Reshaping a nanobody against a head-tail joining protein

The target is a head-tail joining protein from Caldimonas tepidiphila: MLDAAAMVDRLYRRLGTPATHMSAASGIETAVHVILDMGGGDASIAGLMQGDSPSLKLPAAAVTAGVRKGDTFQIGATTWRAREAGQPLRDGAELLVSLAKD

The starting binder is a 122-residue nanobody: DVQLVESGGGSVQAGGSLRLSCAASGRTFSTLLMAWFRQAPGKEREFVVAILAFDGYTSYADSVKGRFTISVDNAKDTVYLQMNSLKPEDTAVYYCAALVLDSSGNLRFDYWGLGTQVTVSS

Predicted starting complex, target first:
Amino acid sequence: MLDAAAMVDRLYRRLGTPATHMSAASGIETAVHVILDMGGGDASIAGLMQGDSPSLKLPAAAVTAGVRKGDTFQIGATTWRAREAGQPLRDGAELLVSLAKD
Amino acid sequence: DVQLVESGGGSVQAGGSLRLSCAASGRTFSTLLMAWFRQAPGKEREFVVAILAFDGYTSYADSVKGRFTISVDNAKDTVYLQMNSLKPEDTAVYYCAALVLDSSGNLRFDYWGLGTQVTVSS
């Protein structure tokens, strides 16, 4: 069986940006590594007219209770807020989180 | 773009050995993980083994642990799969795959070779 959690964790620690996840429900902060996407990667007519929302990805194992709407991520000087619950990717090894600037 | 070319497949009797190679060409500095998958006739493609290029961490499917060994030669951008104690159940087309970081900063696991046939007879 592929140990996807360990491989994903190693990849994010190598390639990702340090961040702090805070659970809105509990206030608990967790150090994580994320890949932040500011949007606009694949342009569409609707995307050009509206601008795509930023998003981030992180290992699901780093936040075992998941990411909920309203959770925050502190990345450098900027705080981002989850617009929705984190969406599983790649058989659940990663989460995709839609963001708003807080 | 990255092209992956497998070689080393063939026919062997049960208990024998084969060594597969997967050579990556094109942009090699963005290759982060190399993996082998296999697909037997009428079955879903299944994971065999993966290796992270930057630290050598490996993960094997339980069905091949102790019999297969993956290694990488970063100077040649080539990954090897040494297959020992082969069984008829190992008969499949073996595919090399790569995880890369694309120009948008996304991790993609969609670079695949064309496959090499391994046949193990009783």

The site centers on a helical stretch near the target's N-terminus, including Ala6, Met7, Arg10, Leu11, Tyr12 and Leu15. It extends to loop residues Leu2 and Asp3 and strand residues such as Ile35, Asp37 and Lys57. Both chains are numbered sequentially, with no antibody numbering scheme.

All structures and outcomes here are computed predictions, not laboratory measurements. Each step makes replacements in the parent sequence, meaning the best binder so far. The starting nanobody cannot be placed on the target with confidence.

The first step changes serine 59 to leucine in CDR2 and aspartate 110 to glycine in CDR3, which raises predicted affinity over the starting sequence. A defined complex emerges, with the binder's Leu59 against target Leu2 and Asp3, while Gly110 makes no lasting contact. Neither replacement can be credited alone, and both carry forward.

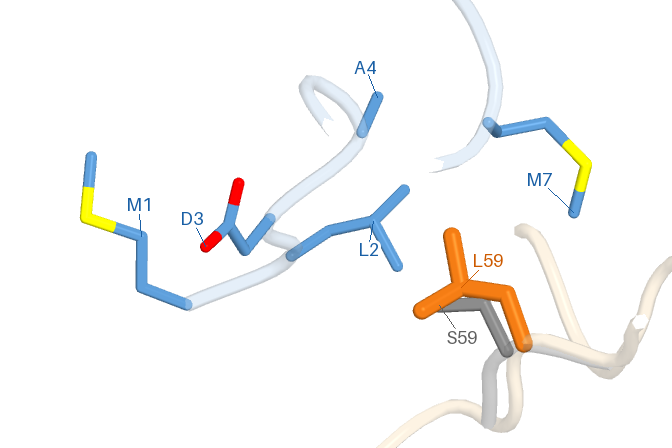
Serine 59 to leucine near target Leu2, Asp3 and Met7, with the old side chain gray, the new one orange and target residues blue. The close-ups each come from a single predicted structure, whose polar contacts are dashed; the text counts only contacts that most of the models share.

The modeled complex suggests that serine 104 to histidine, in CDR3, tightens binding. The serine has a backbone hydrogen bond to target Lys57, whereas the histidine only grazes Lys57 and Asp37. These contacts do not explain the gain, but His104 joins the parent sequence.

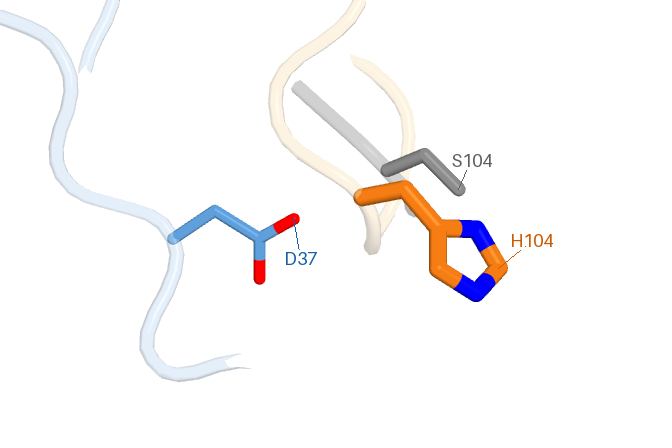
Serine 104 to histidine, with target Asp37.

With leucine 32 to proline, in CDR1, predicted binding strength is higher than for the parent sequence. The leucine touches target Leu15, and the proline reaches Leu11 as well. Binder Ala50 and Leu59 also gain contact with target Met7, and binder Phe54 with Leu11. Proline restricts the backbone and may help the loops settle against the helix. It is kept.

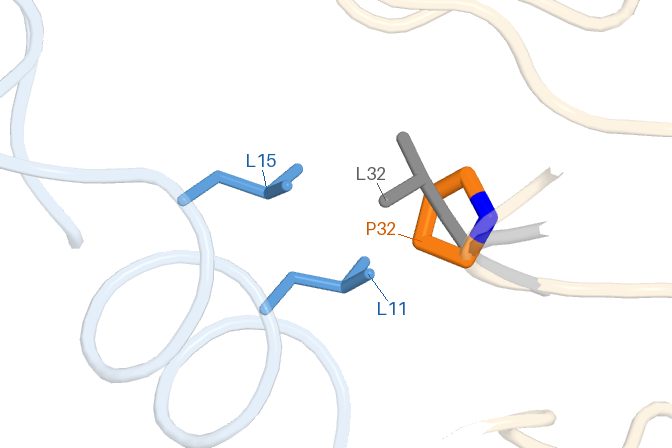
Leucine 32 to proline, with target Leu11 and Leu15.

For tyrosine 57 to isoleucine, in CDR2, predicted affinity is greatly diminished. The tyrosine lies across target Ala6, Met7 and Arg10, but isoleucine meets only Leu2, and binder Ala50 loses Met7. A short, branched side chain probably cannot cover the helix as a flat ring does. Tyrosine stays.

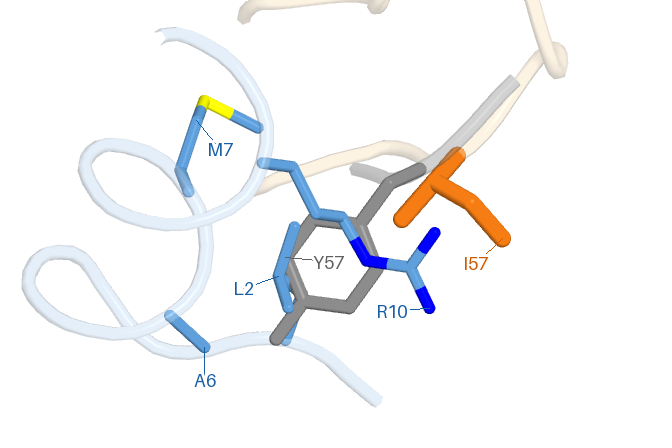
Tyrosine 57 to isoleucine, with target Leu2, Ala6, Met7 and Arg10.

Changing leucine 99 to phenylalanine, in CDR3, yields a binder expected to grip much less firmly. Both side chains contact target Leu11, and binder Gly105 gains a backbone hydrogen bond to target Lys57. However, binder Ala50 and Leu59 lose Met7, and Phe54 loses Arg10. The bulkier ring may push CDR2 away from the helix, and it is dropped.

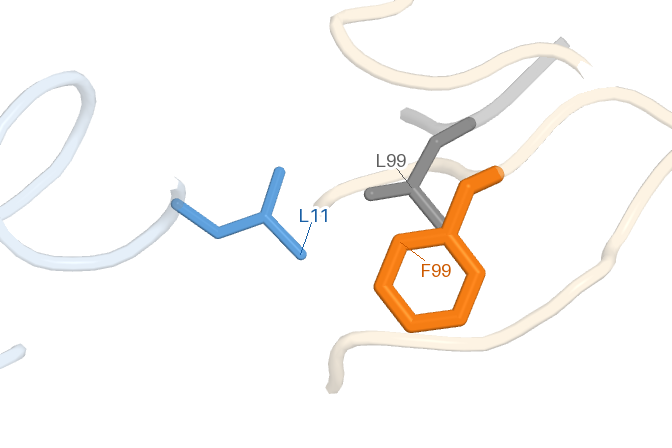
Leucine 99 to phenylalanine, with target Leu11.

Against the parent sequence, leucine 101 to arginine in CDR3 keeps predicted affinity near baseline. Hydrophobic contact with target Ile35 gives way to a hydrogen bond with the backbone of target Leu15. Binder His104 and Asn106 gain hydrogen bonds to target Asp37, while binder Leu107 loses target Tyr12. Gains and losses seem to cancel, so leucine remains.

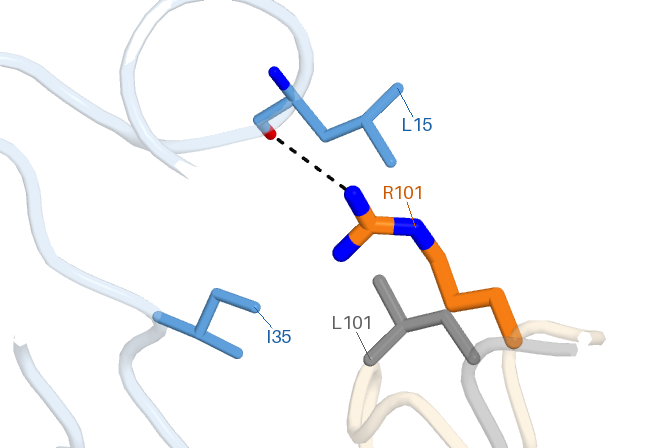
Leucine 101 to arginine, with target Leu15 and Ile35.

Modeling suggests that glycine 105 to serine, also in CDR3, leaves binding essentially unchanged. Glycine brushes target Ile35 and Lys57, and serine adds only glancing contact with Leu36 and Asp37. There appears to be room for a small side chain but little for it to hold. The parent sequence stands.

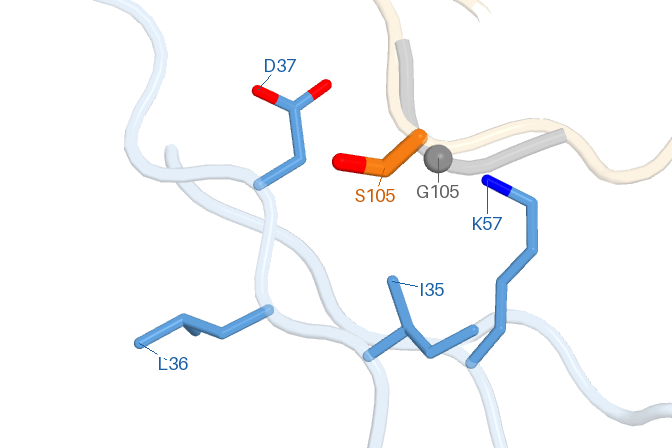
Glycine 105 to serine, with target Ile35, Leu36, Asp37 and Lys57.

For the leucine 99 to valine variant, computed binding strength is lower than for the parent sequence. Valine, one carbon shorter, no longer holds contact with target Leu11. Together with the phenylalanine result, this points to a space that suits leucine's size, and leucine is retained.

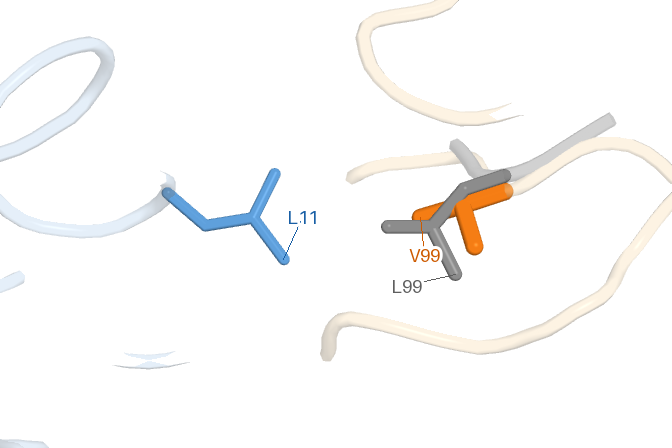
Leucine 99 to valine, with target Leu11.

With leucine 52 to lysine, in CDR2, predicted affinity is severely diminished. The leucine nestles among target Met7, Arg10 and Leu11, and the lysine variant has no reliable docking position. A positive charge is probably costly between two hydrophobic residues and beside an arginine. The replacement is discarded.

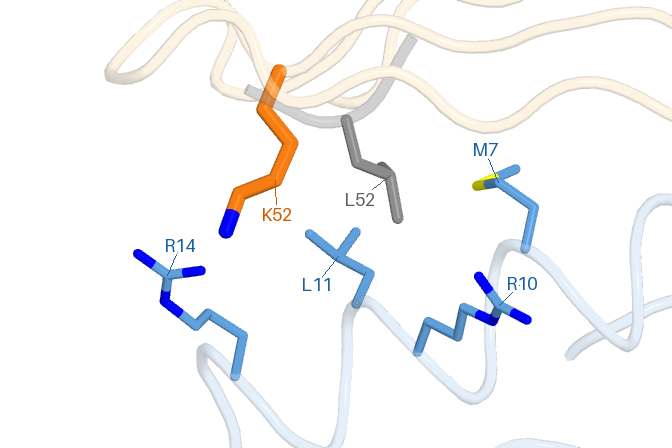
Leucine 52 to lysine, with target Met7, Arg10, Leu11 and Arg14.

Leucine 107 to glycine, in CDR3, gives a binder predicted to hold on far less firmly. The leucine rests on target Tyr12, and without it the complex cannot be modeled with confidence. Glycine removes that hydrophobic contact and may also loosen the loop. Leu107 stays.

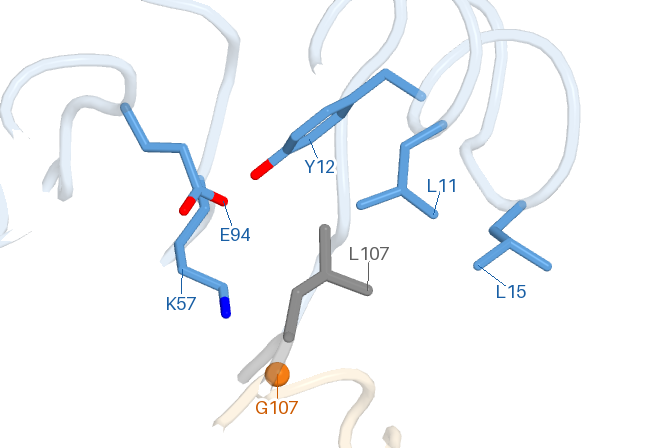
Leucine 107 to glycine, with target Leu11, Tyr12, Leu15, Lys57 and Glu94.

Taking the parent sequence as the baseline, tyrosine 57 to leucine lowers predicted affinity, so it is set aside. Leucine touches the same target residues as tyrosine: Ala6, Met7 and Arg10. Reaching them is evidently not enough, and a ring's broad face may fit them more closely.

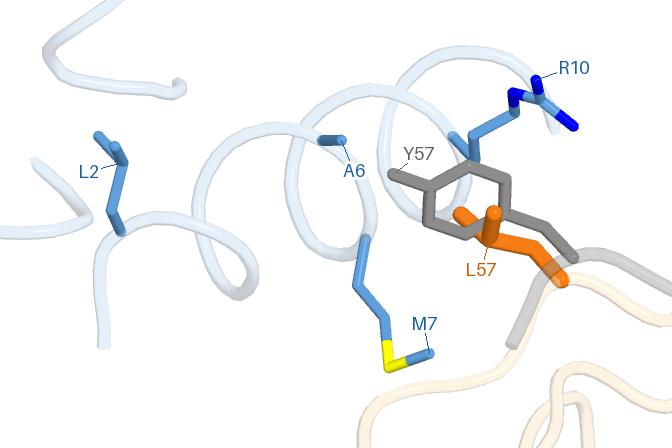
Tyrosine 57 to leucine, with target Leu2, Ala6, Met7 and Arg10.

The modeled complex indicates that tyrosine 57 to phenylalanine makes little difference to binding. The ring still covers target Ala6, Met7 and Arg10, which suggests that it matters more than the hydroxyl group. With no gain, the parent sequence keeps tyrosine.

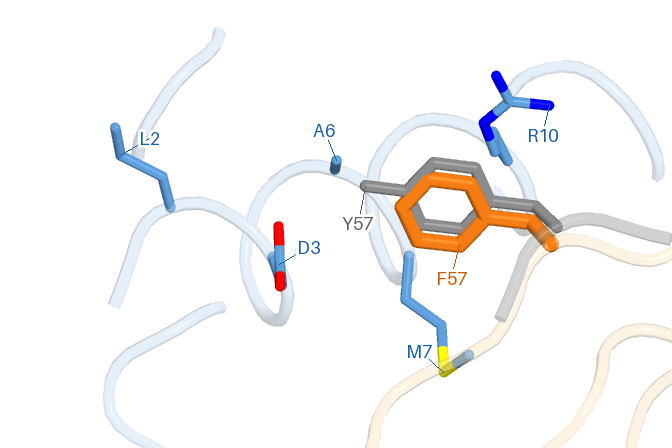
Tyrosine 57 to phenylalanine, with target Leu2, Asp3, Ala6, Met7 and Arg10.

When one step changes leucine 59 to isoleucine and asparagine 106 to leucine, predicted binding strength is far below that of the parent sequence. Binder Ile59 keeps target Leu2 and Met7 but gives up Asp3 and Ala4. Binder Leu106 loses asparagine's hydrogen bond to target Lys57 and merely skims Arg90. Binder Ala50, Phe54 and Leu107 also lose Met7, Leu11 and Tyr12, respectively. Either replacement could be responsible, and neither is kept.

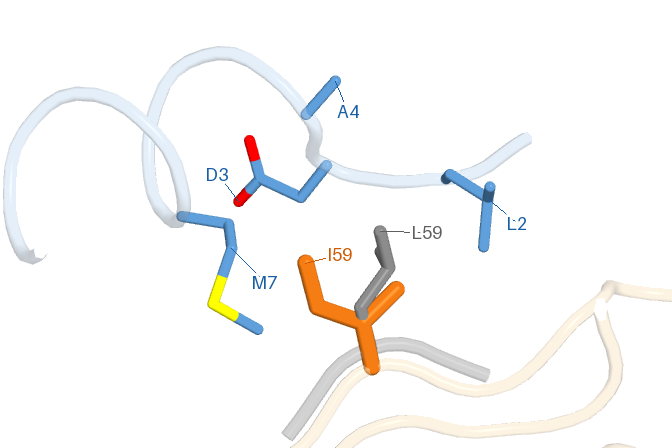
Leucine 59 to isoleucine, with target Leu2, Asp3, Ala4 and Met7.

For leucine 59 to phenylalanine, predicted affinity is diminished. Leucine spans target Leu2, Asp3, Ala4 and Met7, whereas the ring contacts only Met7. Binder Ala50, Phe54 and Tyr57 lose Met7, Leu11 and Ala6, respectively. The ring's shape probably disturbs how CDR2 sits, and leucine remains.

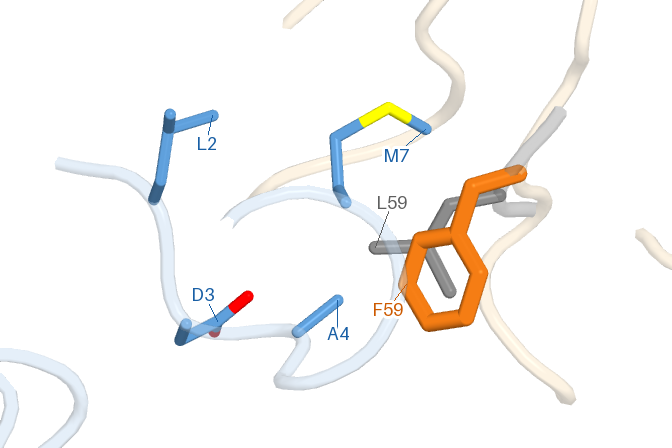
Leucine 59 to phenylalanine, with target Leu2, Asp3, Ala4 and Met7.

Alanine 53 to threonine, in CDR2, yields a binder expected to grip more firmly than the parent sequence. Neither residue makes persistent contact with the target, so the contacts offer no explanation. Threonine might steady the loop between binder Leu52 and Phe54, though that is speculation. It carries forward.

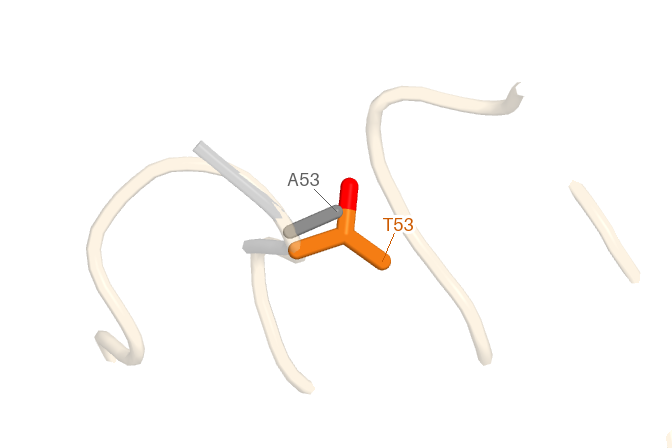
Alanine 53 to threonine, with no target residue close enough to be drawn.

Relative to the parent sequence, tyrosine 57 to proline sharply lowers predicted affinity. Proline exchanges target Ala6, Met7 and Arg10 for Leu2, and binder Ala50 and Leu59 both lose Met7. Binder Leu33 and Tyr60 newly contact target Leu11 and Met1, and binder Thr58 forms a backbone hydrogen bond with Leu2. These additions apparently cannot make up for the missing aromatic ring, so tyrosine stays.

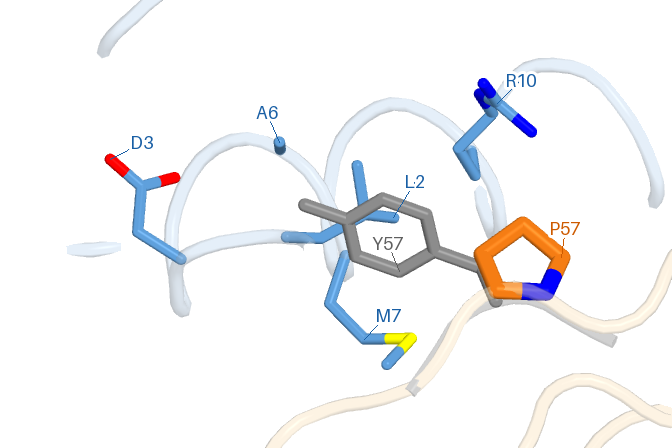
Tyrosine 57 to proline, with target Leu2, Asp3, Ala6, Met7 and Arg10.

Modeling suggests that returning histidine 104 to serine leaves binding about the same. Both residues now make a backbone hydrogen bond to target Lys57, which needs no particular side chain. Histidine's earlier advantage does not reappear with Pro32 and Thr53 present, but the parent sequence keeps it.

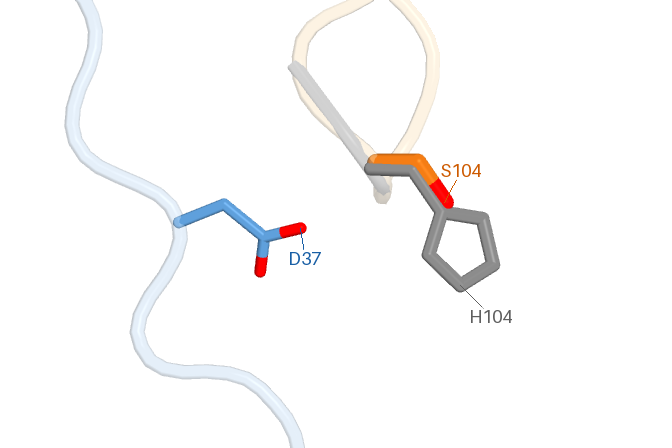
Histidine 104 to serine, with target Asp37.

The best design overall carries Pro32, Thr53, Leu59, His104 and Gly110. It is predicted to bind far better than the starting nanobody, with a confidently modeled interface.

Its sequence is: DVQLVESGGGSVQAGGSLRLSCAASGRTFSTPLMAWFRQAPGKEREFVVAILTFDGYTLYADSVKGRFTISVDNAKDTVYLQMNSLKPEDTAVYYCAALVLDSHGNLRFGYWGLGTQVTVSS

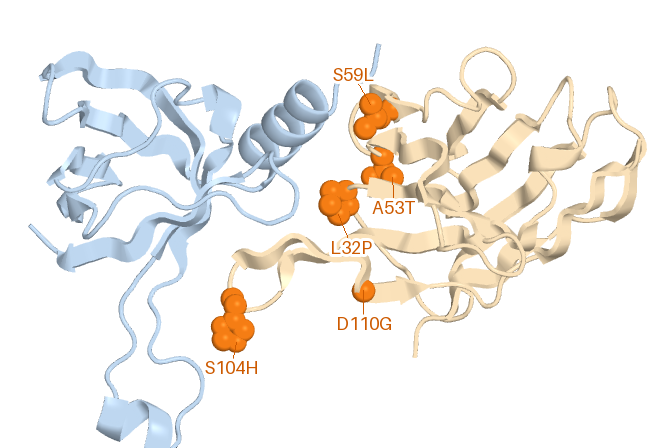
The whole final complex, with the target pale blue, the binder pale orange and side chains that differ from the start as orange spheres.

For this target, the predictions favor close hydrophobic cover of the helix around Met7 and Leu11. On the binder, that means leucine at 52, tyrosine or phenylalanine at 57, and leucine at 59, 99 and 107, the last resting on target Tyr12. Binder Pro32, Leu33, Ala50 and Phe54 complete the surface, and Asp55 forms a salt bridge with target Arg10. Threonine is favored over alanine at 53 without touching the target.

Toward the target's strands, binder Asn106 and the backbone at 104 hydrogen-bond to Lys57, while positions 101, 104 and 105 tolerate the alternatives tried. The predictions argue against a positive charge at 52, a nonaromatic residue at 57, a bulky ring at 59 or 99, a shorter side chain at 99, and glycine at 107.